# Fitting a nanobody to a helix and its neighboring loops

How do you grip a surface where a small oily patch is surrounded by polar groups? That is the problem posed by this site on a Xanthomonas diguanylate cyclase. A helix presents alanine and leucine among glutamines and charged side chains, while nearby loops mix histidine with more leucine. Covering the oily atoms releases water, but any polar group buried along with them needs a new partner.

The target sequence: MMRQLEYRASHDVLTALPNRREAERVLQQWLDEAQAGGAPLALALADIDHFKRINDAHGHEVGDAVLRAVGEVLADQEHAHCFAARHGGEEFLLAVTGLEAAHARALFEQQRQRLGTIAIAADEATVQCTASMGMAMSNEAHSRRELLALADRRLYHAKRQGRDRLIDQ

The starting nanobody (VHH): QVQLQESGGGLVQAGGSLRLSCKASGITISSYMMTWYRQAPGKERELVALISEDGLTITVDSVKGRFTISRDNVQNTVYLEMNNLKPEDTAVYYCNALLIKELENYWGQGTQVTVSS

Residues are numbered sequentially along each chain, without an antibody numbering scheme. All structures and effects here come from a computational model, so they are plausible predictions that no experiment has checked.

At the start, the binder's CDR2 lies along the target helix from A106 to R114, its CDR3 reaches the target's H79, H81 and L99, and its framework meets the target's A102 and H103. Each round changes the reference, meaning the best design so far, and is compared with it.

## The helix and the adjoining loops

Problem: In round 1, what does N105S do in the binder's CDR3?

Solution: The nanobody is predicted to bind more tightly, and N105S joins the reference. The asparagine only grazes the target's H103, whereas serine hydrogen bonds to it, probably because the shorter side chain places its hydroxyl well. The binder's N96 also settles against that histidine, though its M33 loses touch with the target's L107.

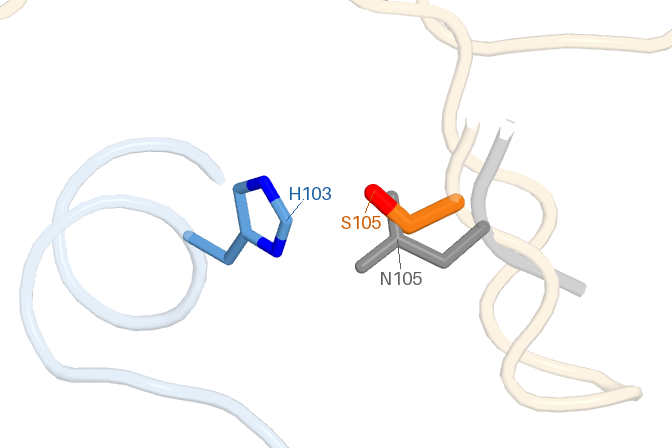
N105S beside the target's H103, with the old side chain in gray, the new one in orange and the target in blue. Only one of the repeated predictions is pictured each time, with dashes for its possible hydrogen bonds; the description keeps to bonds found in a majority of the models.

Problem: Round 2 swaps one isomer for another in CDR2. How does I58L fare?

Solution: The modelled interaction gets weaker, so the reference stays. Isoleucine rests against the target's E109, Q110 and Q113, but leucine reaches only E109. The salt bridge from the binder's E53 to the target's R114 also disappears. Isoleucine branches closer to the backbone, and that shape may fit the helix better.

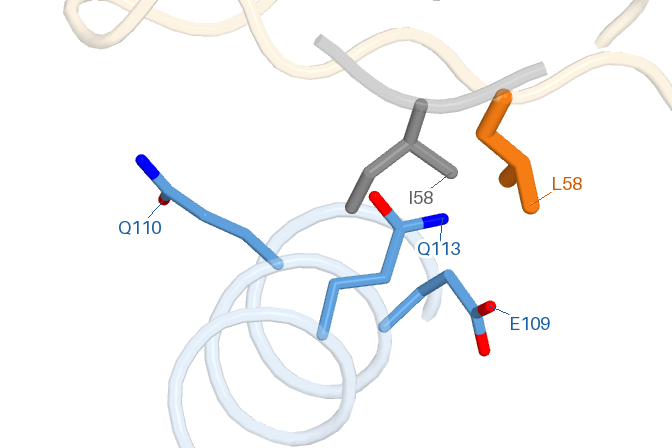
I58L with the target's E109, Q110 and Q113.

Problem: What happens in round 3, which combines L50F and L56Q in CDR2 with I100L and L103P in CDR3?

Solution: The predicted effect is strongly negative, and the set is dropped. In the reference, the binder's L50 covers the target's A106 and its L56 lies along Q113 and R114, while its I100 and L103 nestle against the loops around H79, H81 and L99. The variant cannot be placed reliably on the target. Added bulk, added polarity or proline's stiffness could each matter, and this round cannot separate them.

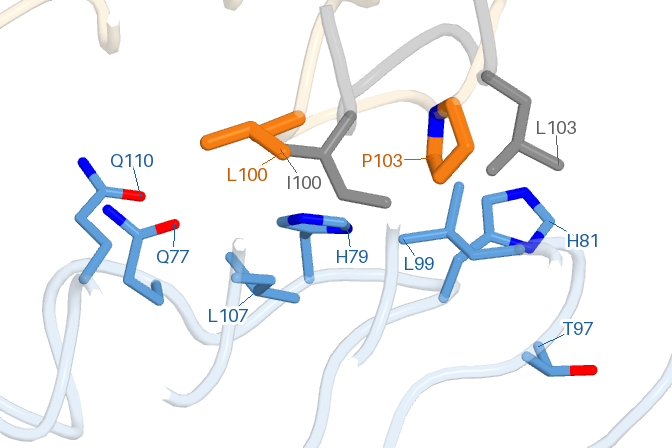
I100L and L103P with the target's Q77, H79, H81, T97, L99, L107 and Q110.

Problem: What does I100L do by itself in round 4?

Solution: It is expected to hurt, though less than the combination, and is not kept. The binder's I100 fits among the target's H79, C82, L99 and L107. Leucine retains H79 and L107 but gives up the others, and the binder's K101 comes away from H79. This hollow seems to select for shape as well as oiliness.

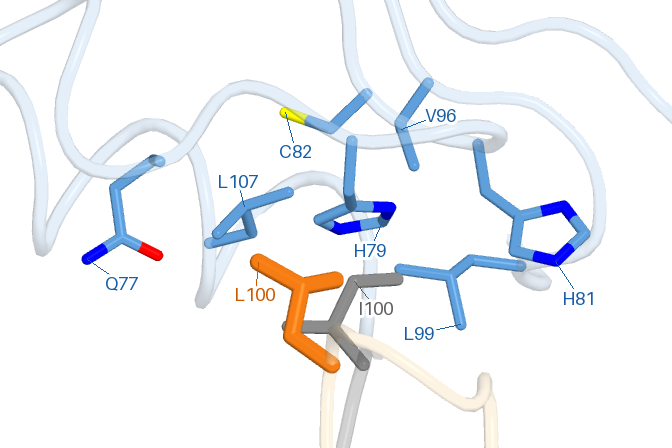
I100L among the target's Q77, H79, H81, C82, V96, L99 and L107.

## CDR2 along the helix

Problem: Round 5 puts an acid into CDR2. What is the effect of L50D?

Solution: The design is predicted to bind much more weakly, and L50 stays. Like leucine, aspartate touches the target's A106, and it adds a hydrogen bond to Q110. However, the binder's L47 loses its own contact with A106. A carboxylate is costly to strip of water, and the new bond probably cannot repay that cost beside a methyl group.

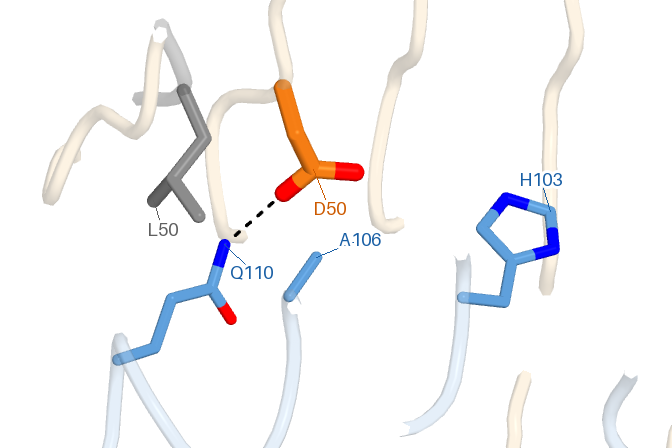
L50D with the target's H103, A106 and Q110.

Problem: How does the interface respond to S52R, also in CDR2, in round 6?

Solution: The change is computed to be highly unfavorable and is discarded. The binder's small S52 sits against the target's Q110, and with arginine the model finds no convincing way to dock. Crowding is a likely cause, perhaps with repulsion from the target's R114.

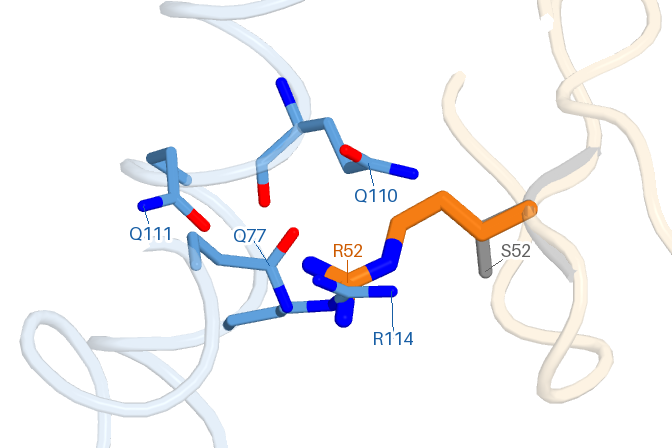
S52R laid onto the earlier design's pose, with the target's Q77, Q110, Q111 and R114.

Problem: Round 7 tries arginine further along the loop. What comes of L56R?

Solution: The modelled interaction gets much weaker, leaving the reference as it is. Leucine lies against the target's Q113 and R114, while arginine touches T117 instead. The binder's E53 and D54 both lose their salt bridges to R114. The added positive charge may repel R114 or compete for those acids.

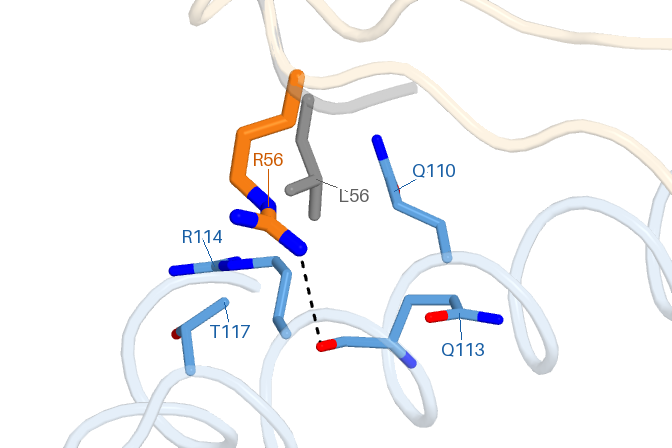
L56R with the target's Q110, Q113, R114 and T117.

## Around the target's H103 and Q110

Problem: In round 8, what does N96I do at the base of CDR3?

Solution: The predicted effect is positive, and N96I is carried forward. The asparagine touches and hydrogen bonds to the target's H103, yet isoleucine makes no lasting contact with the target. Instead, the whole nanobody shifts. Its T35 now hydrogen bonds to H103 and its M33 meets H103 and L107, while its Y37 lets go of the target's A102. The benefit appears indirect, arising from the new seating.

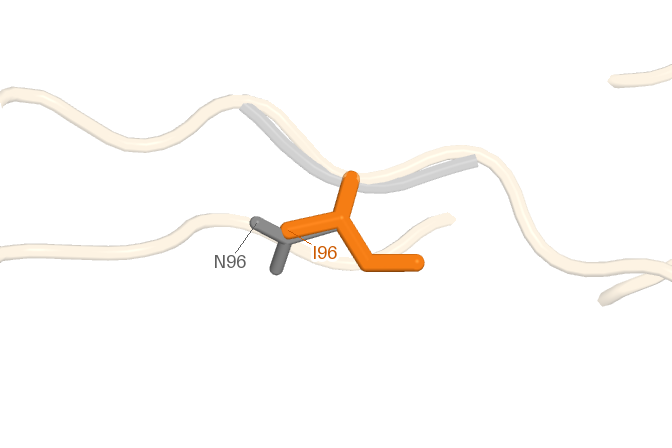
N96I, with the old binder laid onto the new pose and no target residue near enough to draw.

Problem: Round 9 returns to CDR2. How does E53N compare?

Solution: It is expected to hurt badly, so E53 remains. In the shifted pose, the glutamate hydrogen bonds to the target's Q110 through both backbone and side chain. Asparagine keeps only a side-chain bond. The binder's S52 loses its bond to Q110, and its D54 trades a backbone bond for a side-chain one. Glutamate's length or charge may keep this network aligned.

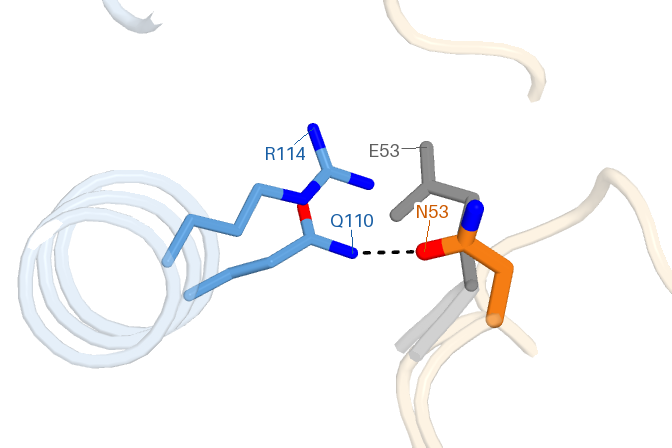
E53N with the target's Q110 and R114.

## The polar edges and the histidine loop

Problem: What follows in round 10 when K101E reverses a charge in CDR3?

Solution: The nanobody is predicted to bind far more weakly, and the change is set aside. Lysine leans on the target's H79, while glutamate only brushes H79 and H81. Across the interface, the backbones of the binder's E53 and D54 lose their bonds to the target's Q110. The local contacts do not readily explain so large an effect.

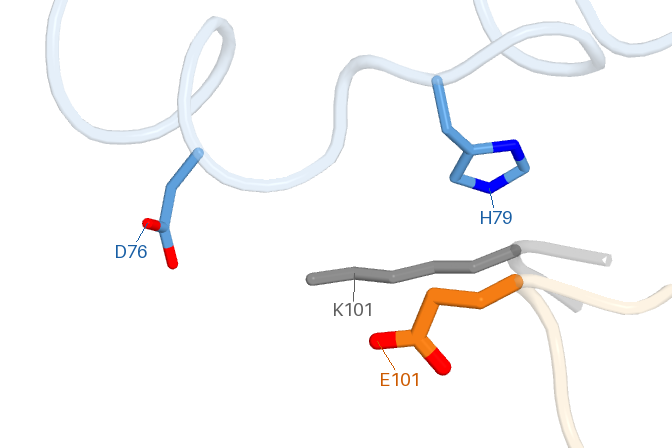
K101E with the target's D76 and H79.

Problem: Round 11 makes the opposite reversal in CDR2. What does E53K do?

Solution: The predicted effect is strongly negative, and the reference stands. Lysine loses glutamate's bonds to the target's Q110 and finds no stable partner. The pose moves, pulling the binder's M33 and T35 off the target's H103. Together with E53N, this suggests that an acid suits this spot near the target's R114.

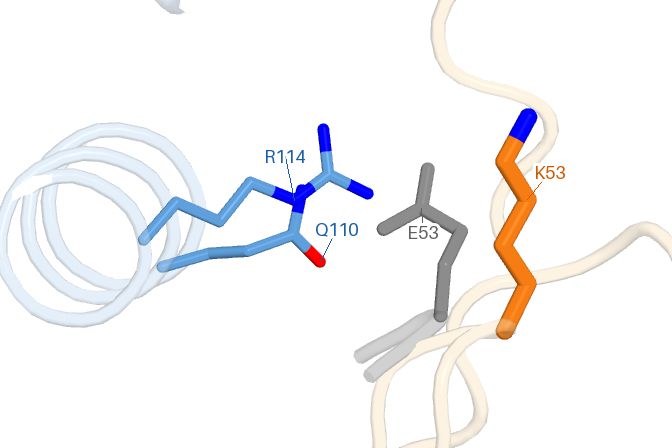
E53K with the target's Q110 and R114.

Problem: In round 12, how does L103W affect the binder's CDR3?

Solution: The change is computed to be very unfavorable, so L103 stays. Leucine touches the target's H81, G98 and L99. Tryptophan keeps these, adds H79 and V96, and hydrogen bonds to H81. On the helix, though, the binder's M33 leaves the target's L107, and its S52 and the backbone of its E53 lose bonds to Q110. The large ring may gain its local contacts by levering the rest out of place.

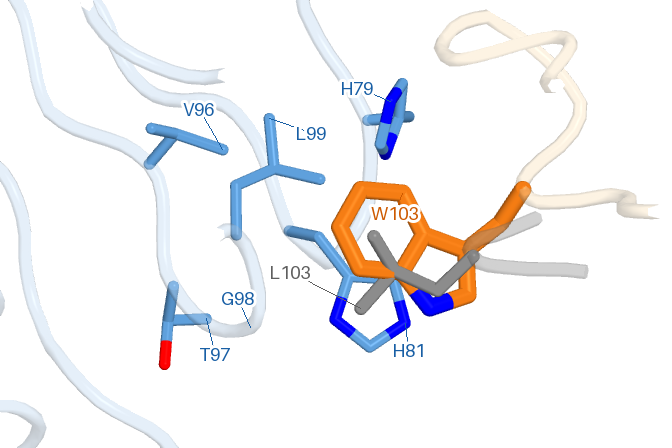
L103W with the target's H79, H81, V96, T97, G98 and L99.

## CDR2 and CDR3 across the site

Problem: What happens in round 13, when S52A, L56F and I58V in CDR2 arrive with K101E in CDR3?

Solution: The design is predicted to bind more tightly and becomes the reference. The pose shifts again. The binder's L56 had been touching the target's A106 and E109, whereas F56 spreads over Q110, Q113, R114 and T117. Its position 58 moves from the target's R105 and A106 to Q110 and Q113, and its A52 gives up serine's bond to Q110.

The binder's E101 touches the target's H79 and bonds to H81 through its backbone. Its Y37 gains bonds to the backbone of the target's A102 and H103, while its T35 releases H103. A flat ring plausibly suits the long side chains of the helix, but no single change can be credited. K101E was expected to hurt on its own, so context evidently matters.

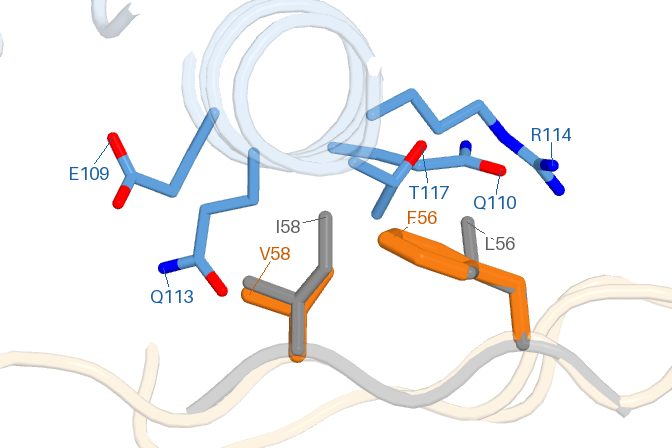
L56F and I58V, with the old binder laid onto the new pose, beside the target's E109, Q110, Q113, R114 and T117.

Problem: Round 14 combines F56L in CDR2 with I100V, E104D and S105N in CDR3. What is the result?

Solution: The modelled interaction gets far weaker, and none of these changes is kept. The binder's L56 falls back to the target's A106 and E109, leaving the stretch that phenylalanine covered. Its V100 only skims the target's loops and no longer reaches L107. Its N105 loses serine's faint touch on the target's H103, and neither acid at 104 holds a contact. The binder's Y37 also loses its bonds to the target backbone. Reduced nonpolar coverage is a plausible cause, though the blame cannot be divided.

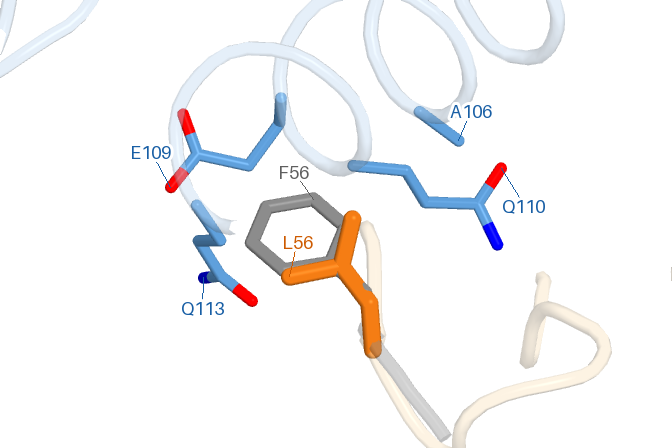
F56L, with the old binder laid onto the new pose, beside the target's A106, E109, Q110 and Q113.

Problem: In round 15, what does D54Q do in CDR2?

Solution: It is expected to hurt, and D54 is retained. Aspartate forms a salt bridge with the target's R114, while neutral glutamine finds no lasting partner. The binder's F56 also slips off the target's Q110. The charge pair likely helps hold this end of CDR2 in place.

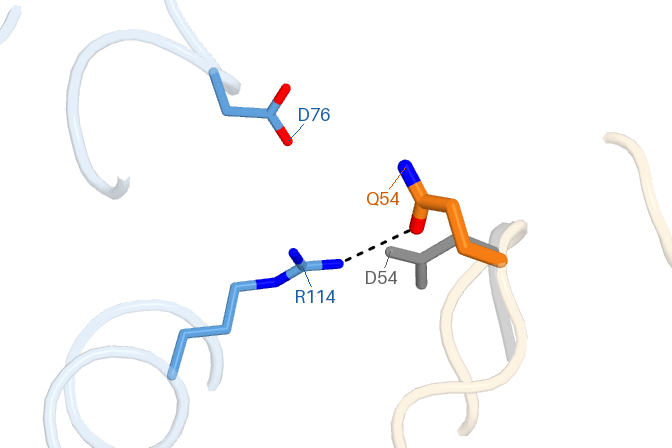
D54Q with the target's D76 and R114.

## What this target wants

The best design comes from round 13 and carries S52A, L56F, I58V, N96I, K101E and S105 in place of N105. It is predicted to bind much more tightly than the start, with a confidently modelled interface.

Its sequence: QVQLQESGGGLVQAGGSLRLSCKASGITISSYMMTWYRQAPGKERELVALIAEDGFTVTVDSVKGRFTISRDNVQNTVYLEMNNLKPEDTAVYYCIALLIEELESYWGQGTQVTVSS

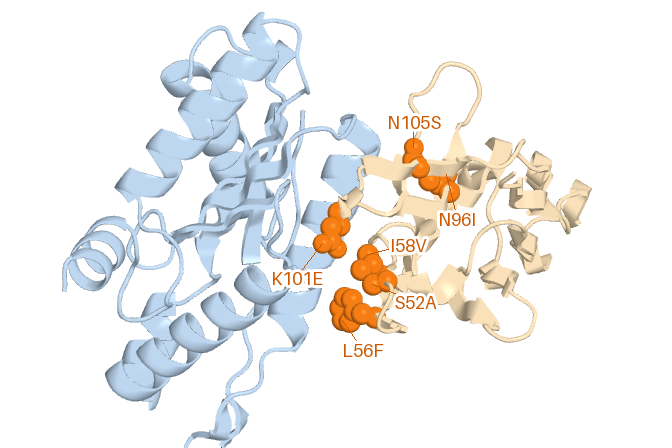
The final complex, with the target in pale blue, the binder in pale orange and the side chains that differ from the start as orange spheres.

Along the helix, the predictions favor nonpolar cover with an acid at the edge. The binder's L47 and L50 shield the target's A106, its F56 and V58 lie across Q110 and Q113, and its D54 pairs with R114. They also favor a small residue at binder position 52 and, in the pose where it was tested, glutamate at 53.

Around the target's H103, the binder's Y37 supplies a ring and hydrogen bonds, supported by its L98 and W107. Serine at binder position 105 and isoleucine at 96 are both favored, although neither is a main contact in the final pose. At the loops, the preference is for isoleucine at binder position 100, between the target's H79, L99 and L107, and leucine at 103, against H81 and G98.

The predictions argue against positive charge at binder positions 52, 53 and 56, an acid at 50, neutralizing 54, leucine at 58 or 100, and tryptophan at 103. Above all, they favor side chains that fit locally while leaving the rest of the interface well seated.